User: The target is a bacterial ABC-type quaternary amine transporter.

Target sequence: MVQLINVENISKTFGDKVVLNDLSLTIDKKEVVTLIGSSGCGKSTLVRCIAGLESIQKGKITIDNTEVKNVKSVAGKIGMVFQNFNLFPHYTVLDNVSKPLQTIKKMKKSEADELGRELLKKVHLEDQASQYPSTLSGGQKQRVAIARALAMNPEIMIFDEPTSSLDPELAHEVFETIRDLAEEGQTMIIVTHQINAIKNFATRVVFLSHGKIAAQGDVETMFGKSDNEELNKFLKMVDFDDLKE

Starting minibinder: DDDDENTRTIILEAIAKETNVIESYLRDLREIGEEASESVRRGYIEEMIKQVINIIELYAELI

Predicted starting complex, target first:
């Protein structure tokens, strides 16, 4: 496996709370890494740090041999999809996807629109290209956000609770889209508490606790009968009946 | 013209990203809940204020 991301001994504190505590993590190309852990354990802080959206107080992060110092240092390498949609209501669905191709990649409008339609087809929204975000369900809005992030052709996609604001039916639609991208070889980090949704396509699970990686491994090891007592307690609290015998 | 529209789009995209970062901080704070000490809440608020200032500066470029 070829390493893509190296998180080396990073620390992050907010006030008197140590949120990340000398944490190290590597992610290889084509991995689908799921971060799990209790609320407030540092999952979102970690992905913000990796994306260059949050400064670190100690350590170093590299992506494809480039040190992450800010969002500019990793421009074009990371596609990030947040819990809330970042769609422009005054742009069509197509314009929301194709504008970054024009503004950042300097593509001609006609070429950007053509590629934008291809990206919308990938997320099953080609028929909605001329509509506006106000006409879309939450699941459709999030799939537009995914298509827009893909427009940059990123080396890694980061999903930070991408379905937590969605009804289960709409959440399923978004996870199916994410699964399709993973099967095409997209490297991913997924932060979610909807563990049943990712168990069929995640390649590695990373359990954060008290600002550290308390356990990690493949899906079968982590969601089966683990020897890690803290992980087992966490899984019981999130109602993992489908993963138990 | 087209250059002005592209510049405006770049600025709007930056504002949207900063807004999402603020919302991510708010979610962290909600997940900690009442267990957050005053100093922890202040730390998150200070980071959010920095992001709000960035948004205001970006809006100023649109004018």
């Amino acid at each position: 496996m070829v390493q893509l991301i190296n998180v080396e001994n990073i620390s992050k504190t907010f006030g008197d709370k140590v949120v990340l505590n000398d944490l190290s993590l590597t992610i290889d190309k084509k991995e689908v890494v799921t971060l799990i852990g209790s609320s407030g354990c540092g999952k979102s802080t970690l992905v913000r740090c990796i994306a260059g959206l949050e400064s670190i107080q100690k350590g170093k992060i590299t992506i494809d041999n480039t040190e992450v110092k800010n969002v500019k240092s990793v421009a074009g390498k990371i596609g990030m999809v947040f819990q809330n949609f970042n769609l422009f209501p005054h742009y069509t669905v197509l314009d929301n996807v194709s504008k970054p191709l024009q503004t950042i990649k300097k593509m001609k409008k006609s070429e950007a629109d053509e590629l934008g339609r291809e990206l919308l087809k990938k997320v099953h929204l080609e028929d909605q290209a001329s509509q506006y975000p106000s006409t879309l369900s939450g699941g459709q809005k999030q799939r537009v956000a995914i298509a827009r992030a893909l427009a940059m052709n990123p080396e890694i996609m980061i999903f930070d609770e991408p379905t937590s604001s969605l009804d289960p039916e709409l959440a399923h639609e978004v996870f199916e889209t994410i699964r399709d991208l993973a099967e095409e070889g997209q490297t991913m980090i997924i932060v979610t508490h909807q563990i049943n949704a990712i168990k069929n396509f995640a390649t590695r699970v990373v359990f954060l606790s008290h600002g550290k990686i308390a356990a990690q491994g493949d899906v079968e090891t982590m969601f089966g009968k683990s020897d890690n007592e803290e992980l087992n307690k966490f899984l019981k609290m999130v109602d993992f009946d489908d993963l138990k015998e | 013209d087209d250059d002005d529209e592209n510049t405006r789009t770049i600025i709007l995209e930056a504002i949207a990203k900063e807004t999402n970062v603020i919302e991510s901080y708010l979610r962290d704070l909600r997940e900690i809940g009442e267990e957050a000490s005053e100093s922890v809440r202040r730390g998150y608020i200070e980071e959010m204020i920095k992001q709000v200032i960035n948004i205001i500066e970006l809006y100023a470029e649109l004018i």

All structures and binding effects discussed here are predicted by computation, not measured in a laboratory.

What happens with I10V and E31W? The binder's Ile10 rests against the target's Thr103, and its Glu31 lies against the target's Ser39, near the like-charged Glu161.

Reply: This variant is a much poorer predicted binder, with no reliable bound arrangement. Tryptophan may crowd the target's Ser39, or the shorter valine may fall away from Thr103. The starting design remains the current lead.

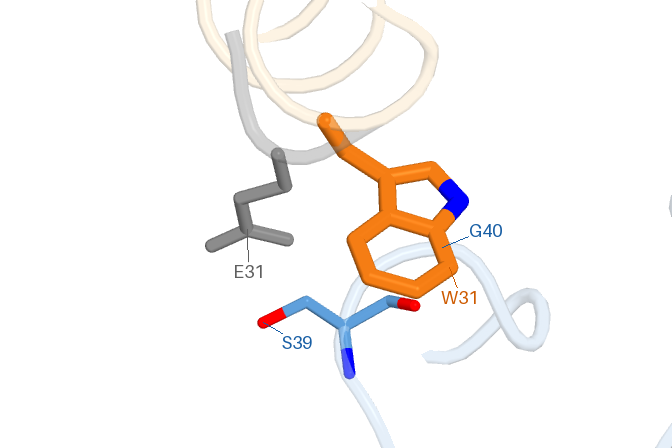
E31W beside the target's Ser39 and Gly40, with the old side chain gray, the new one orange and target residues blue. Here and below, any dashes link polar atoms that lie close in one sampled model; the text follows the consensus of the predictions, so the two can differ.

User: What about Y25W, Y44F and E47D? Tyr25 touches the target's Phe14 and Arg48 and hydrogen-bonds to Glu54. The binder's Tyr44 and Glu47 also meet Phe14, with Glu47 close to Glu54.

Reply: The combination is predicted to be very damaging, and its placement is uncertain. These substitutions look conservative, but both tyrosine hydroxyls go and the acid shortens, which may spoil the fit around the target's Phe14.

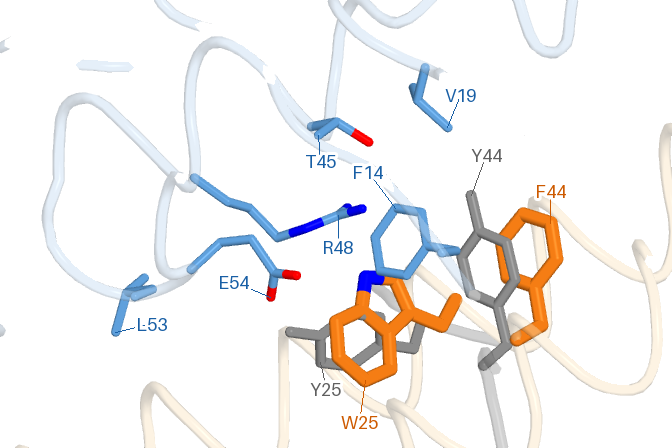
Y25W and Y44F with the target's Phe14, Arg48, Leu53 and Glu54.

User: And A16L, Y25N and Y44L? Ala16 sits against the target's Phe88, and both tyrosines contact its Phe14.

Reply: The predicted effect is negative, and no dependable complex emerges. Removing both rings probably strips cover from the target's Phe14, though leucine could also be too large beside Phe88.

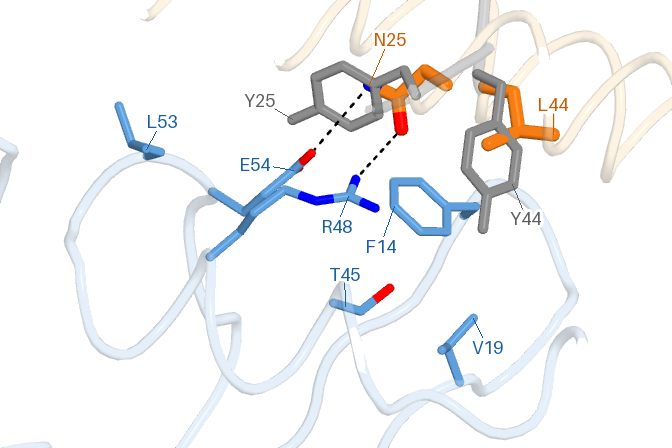
Y25N and Y44L with the target's Phe14, Arg48, Leu53 and Glu54.

User: How do R27I and E31D fare? Arg27 forms a salt bridge with the target's Asp160, hydrogen-bonds to Ser44 and Gln83, and touches Glu161. Glu31 contacts the target's Ser39.

Reply: They are predicted to be harmful, leaving the binder's position unresolved. Isoleucine has neither arginine's charge nor its hydrogen-bond donors, a plausible cause, although the shorter acid at 31 may contribute.

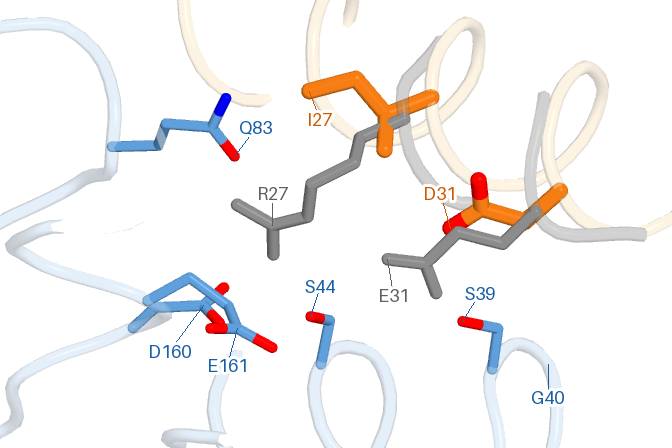
R27I and E31D with the target's Ser39, Ser44, Gln83, Asp160 and Glu161.

User: What about D28L and E47Q? Asp28 pairs with the target's Arg48, and Glu47 lies by its Phe14 and Glu54.

Reply: Together they give a far poorer predicted binder with no clear docking position. Leucine cannot balance the charge of the target's Arg48, and any relief from removing an acid near Glu54 apparently fails to compensate.

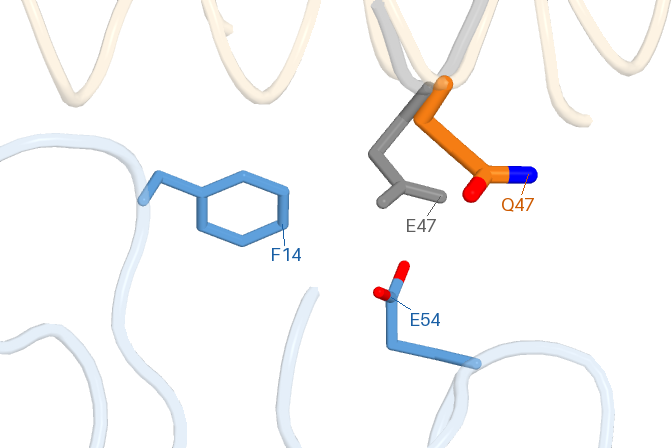
E47Q, overlaid on the earlier design's pose, with the target's Phe14 and Glu54.

User: Take L12G, E13S and E31A. Leu12 and Glu13 both lean on the target's Phe88, and Glu31 on its Ser39.

Reply: This set is predicted to be damaging, and the model cannot place it with confidence. Smaller side chains offer less surface to the target's Phe88, and glycine may also loosen the binder's first helix.

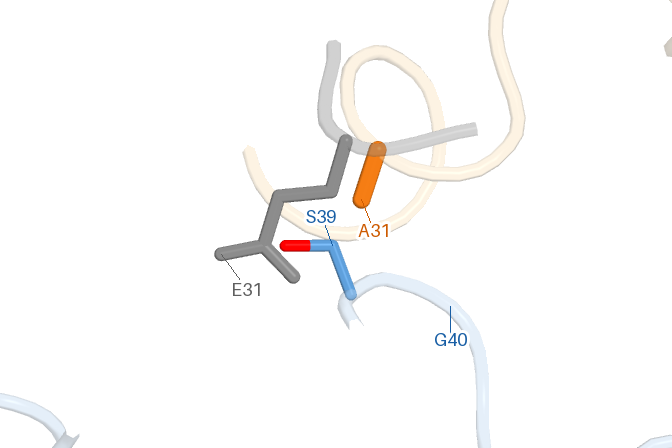
E31A with the target's Ser39 and Gly40.

User: What do E23R, E31K and E47Q do? Glu23 hydrogen-bonds to the target's Asn84, while Glu31 and Glu47 sit near its acidic Glu161 and Glu54, respectively.

Reply: The predicted effect is strongly negative, with no trustworthy bound structure. Removing like-charge pairs sounds attractive, but the large charge shift or arginine's bulk beside the target's Asn84 may outweigh it.

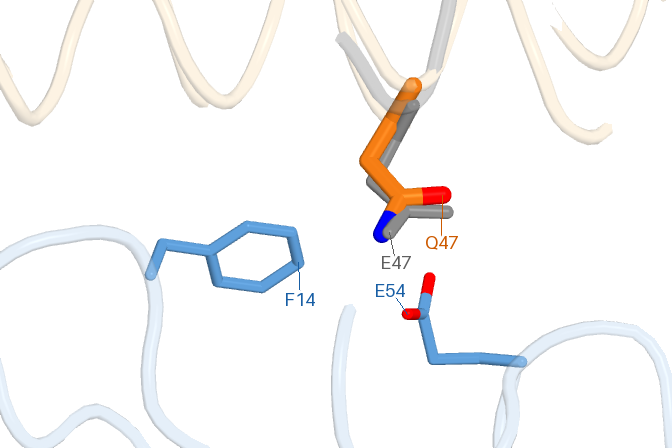
E47Q, superposed on the earlier design's pose, beside the target's Phe14 and Glu54.

User: And I32M with G43F? Ile32 contacts the target's Lys17, and Gly43 only grazes its Phe14 and Gly15.

Reply: The pair is predicted to be very harmful, and its binding mode is unclear. Glycine may leave room for the target to approach the second helix, room that a phenyl ring would take away. Methionine's share is unknown.

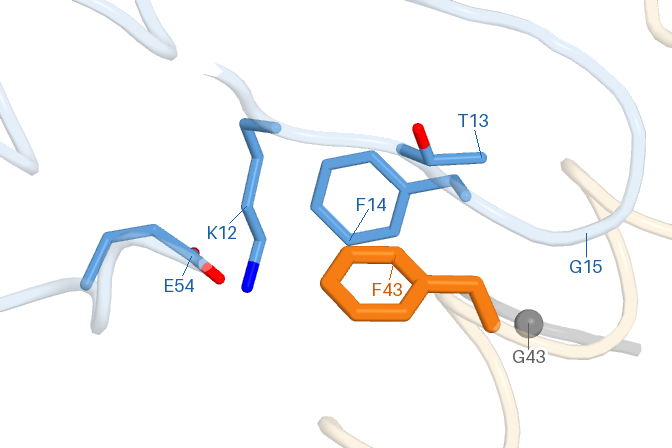
G43F, overlaid on the earlier design's pose, with the target's Lys12, Phe14, Gly15 and Glu54.

User: How about K17Y, E31S and Y44M? The binder's Lys17, Glu31 and Tyr44 touch the target's Leu53, Ser39 and Phe14, respectively.

Reply: That variant is a poorer predicted binder and finds no convincing position. Methionine may replace the ring against the target's Phe14 badly, but either other mutation could be responsible.

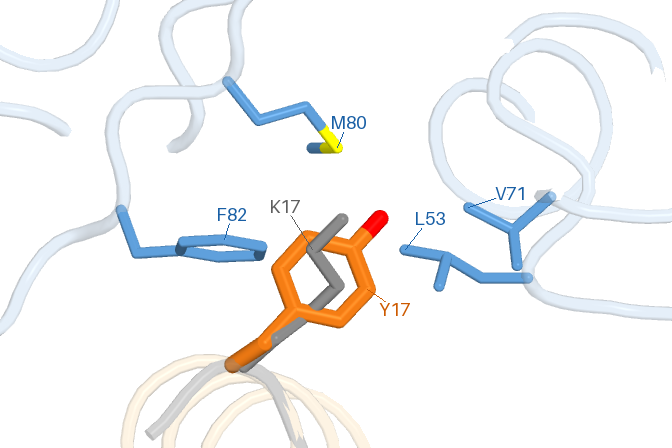
K17Y with the target's Leu53, Val71, Met80 and Phe82.

User: What of E31H and Y44L, where Glu31 meets the target's Ser39 and Tyr44 its Phe14?

Reply: The predicted effect is sharply negative, again without a reliable complex. Every replacement of Glu31 or Tyr44 so far accompanies a decline, suggesting that both suit their sites, though neither is changed alone.

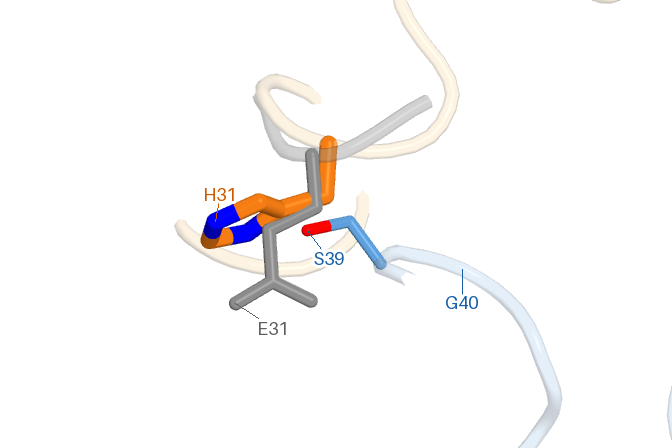
E31H, laid onto the earlier design's pose, with the target's Ser39 and Gly40.

User: And N20H with S24G? Asn20 nestles against the target's Phe82 and Asn86, and Ser24 hydrogen-bonds to its Arg48.

Reply: These are predicted to be harmful, and the docking is uncertain. Glycine gives up the hydroxyl and favors helices less, while histidine may fit the asparagine's space poorly. The starting design is still the current lead.

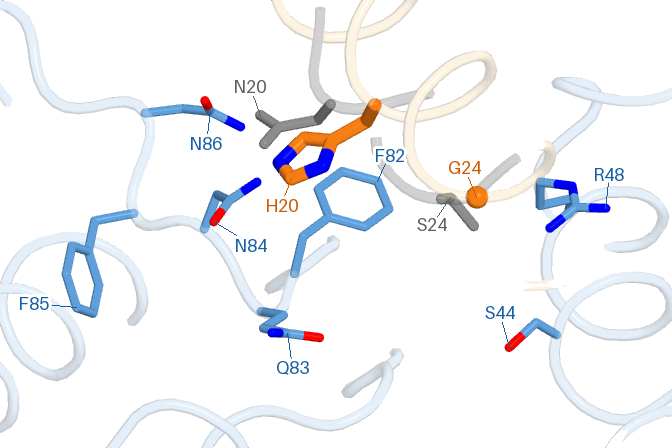
N20H and S24G with the target's Arg48, Phe82, Asn84 and Asn86.

User: What about K17L, V40T and L58Y? The binder's Lys17 touches the target's Leu53, and Val40 rests on the target's Asp16 and Lys17. Leu58 has no lasting contact.

Reply: This is a better predicted binder and becomes the current lead. Leu17 reaches the target's Phe82 as well as Leu53, plausibly because a nonpolar side chain suits that greasy patch. Thr40 hydrogen-bonds to the target's Asp16 and still touches its Lys17. Tyr58 makes no persistent contact, and the credit cannot be divided among the three.

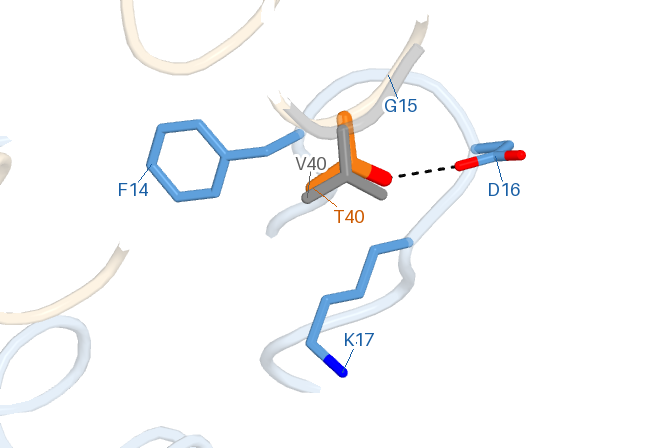
V40T with the target's Phe14, Gly15, Asp16 and Lys17.

User: Then T40H and E47N? Thr40 hydrogen-bonds to the target's Asp16 and touches its Lys17, while Glu47 lies by its Phe14 and Glu54.

Reply: The pair is predicted to be advantageous, so both mutations join the current lead. His40 gives up the Asp16 bond but lies against the target's Phe14 and Lys17, and Asn47 hydrogen-bonds to its Glu54. The binder's Ile32 loses contact with Lys17. Either the extra ring on Phe14 or the new bond could explain the gain.

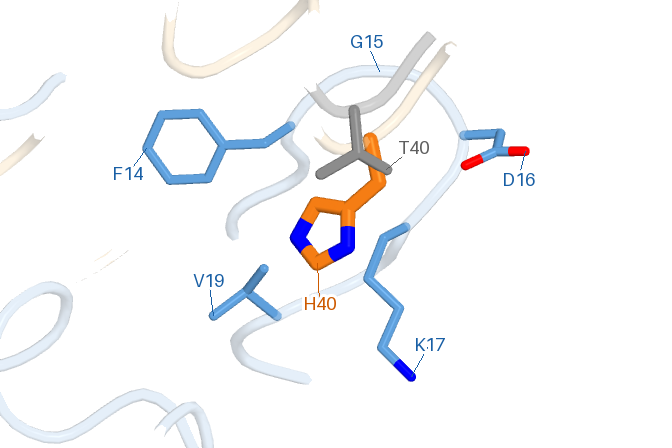
T40H with the target's Phe14, Asp16, Lys17 and Val19.

User: What do Y25E and S39R do? Tyr25 contacts the target's Phe14, Arg48 and Glu54, and the binder's Ser39 hydrogen-bonds to the backbone of the target's Asp16.

Reply: They are predicted to be highly damaging. Glu25 still touches the target's Arg48, but leaves Phe14 and puts a negative charge near Glu54 in place of a hydrogen bond. Arg39 touches Asp16 without the backbone bond. The binder gains bonds to the target's Asp160 and Thr45, but Ala16 parts from Phe88 and Glu23 loses a bond to Asn86. The missing tyrosine is a likely cause, consistent with its other replacements.

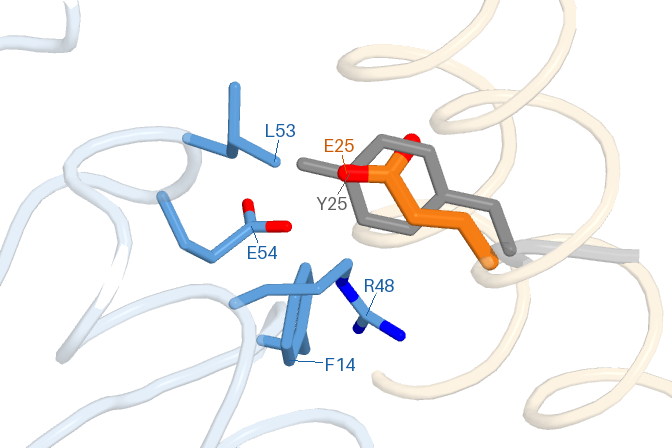
Y25E with the target's Phe14, Arg48, Leu53 and Glu54.

User: And E23D with H40L? Glu23 hydrogen-bonds to the target's Asn84 and Asn86, and His40 touches its Phe14 and Lys17.

Reply: The predicted effect is negative. The shorter Asp23 keeps only the Asn84 bond, and Leu40 touches the target's Lys17 but not Phe14. Nearby, the binder's Ser37 loses its bond to Asp16 while Ser39 gains one, and Asn47 swaps its Glu54 bond for contact with Phe14. Reduced reach at either mutated position may be the cause.

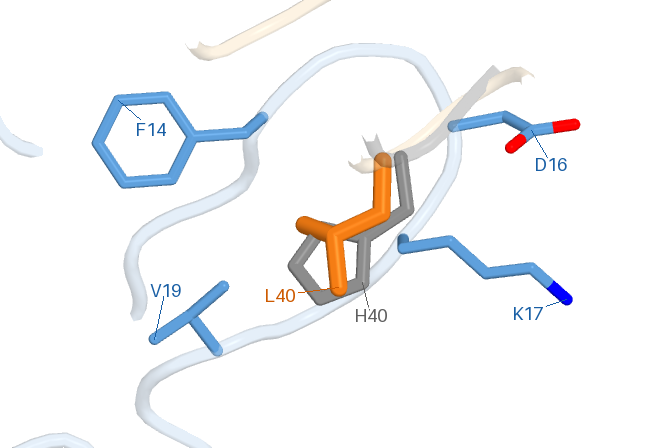
H40L with the target's Phe14, Asp16, Lys17 and Val19.

User: How about E5F and N47R? Glu5 forms a salt bridge with the target's Lys99, and Asn47 hydrogen-bonds to its Glu54.

Reply: The pair is predicted to be tolerated, with essentially no change, and the current lead stays. Phe5 lies against the target's Tyr91 and Lys99, while Arg47 touches Phe14 and forms a salt bridge with Glu54. The salt bridge gained may offset the one lost, or both positions may be permissive.

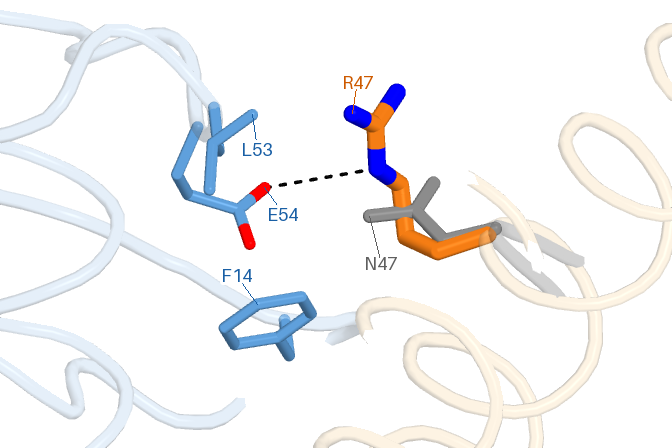
N47R with the target's Phe14, Leu53 and Glu54.

User: What about E18A, T19S and N47E? Glu18 has no stable target contact, Thr19 just brushes the target's Asn86, and Asn47 hydrogen-bonds to its Glu54.

Reply: This is a much better predicted binder and becomes the current lead. Glu47 forms a salt bridge with the target's Lys12, hydrogen-bonds to Ser55 and its backbone, and touches Phe14 and Glu54 despite the like charge. Ala18 and Ser19 add no direct contact. Elsewhere, the binder's Thr9 gains contact with Lys99, Val21 reaches Phe82 and Tyr25 bonds to the Leu53 backbone, while Leu17 leaves Leu53 and Glu23 leaves Asn84.

The starting design also has Glu47, without the Lys12 and Ser55 contacts. The other accumulated mutations may therefore let the binder settle differently, though the contacts do not show how.

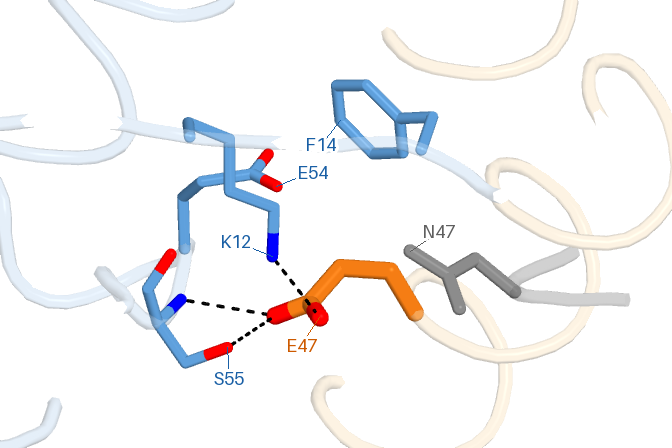
N47E with the target's Lys12, Phe14, Glu54 and Ser55.

User: Which design is best overall, and what does this target want?

Reply: The best is that last variant, a far better predicted binder than the start, with a confidently modelled interface. Its net mutations are K17L, E18A, T19S, V40H and L58Y.

Final sequence: DDDDENTRTIILEAIALASNVIESYLRDLREIGEEASESHRRGYIEEMIKQVINIIEYYAELI

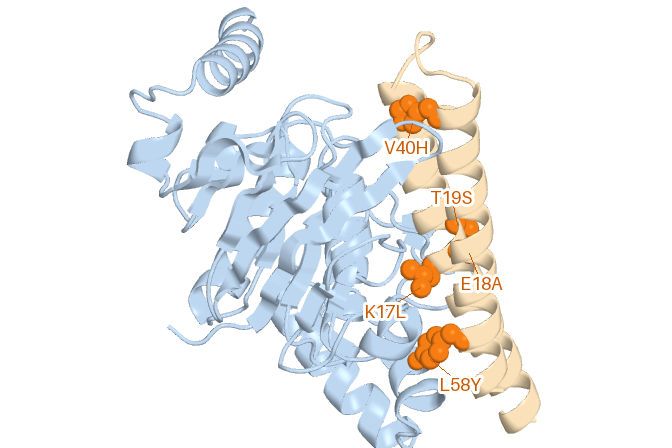
The whole final complex, with the target pale blue, the binder pale orange and side chains that differ from the start as orange spheres.

Most mutations come in groups, so individual preferences are inferences. The predictions favor rings around the target's Phe14, supplied by the binder's Tyr25, His40 and Tyr44, with Tyr25 also bonding to Leu53 and Glu54. They favor complementary polar groups in the first helix: Arg27 for the target's Asp160, Ser44 and Gln83, Ser24 and Asp28 for Arg48, and Asn20 for Asn86.

Nonpolar surface suits the binder's positions 17 and 21 near the target's Phe82 and Leu53, and positions 12 and 16 against Phe88. In the final model, the binder's Tyr58 also lies on the target's Val71, Lys72 and Ala75, and Ser37 and Ser39 bond to Asp16. Position 47 accepts several polar side chains, with glutamate in the best design, where it reaches the target's Lys12 and Ser55.

The predictions weigh against replacing the binder's Tyr25 or Tyr44, making Arg27 or Asp28 nonpolar, adding bulk at Gly43, or putting glycine in the first helix. They also favor keeping Glu31, so a nearby like charge is not sufficient reason to remove an acid.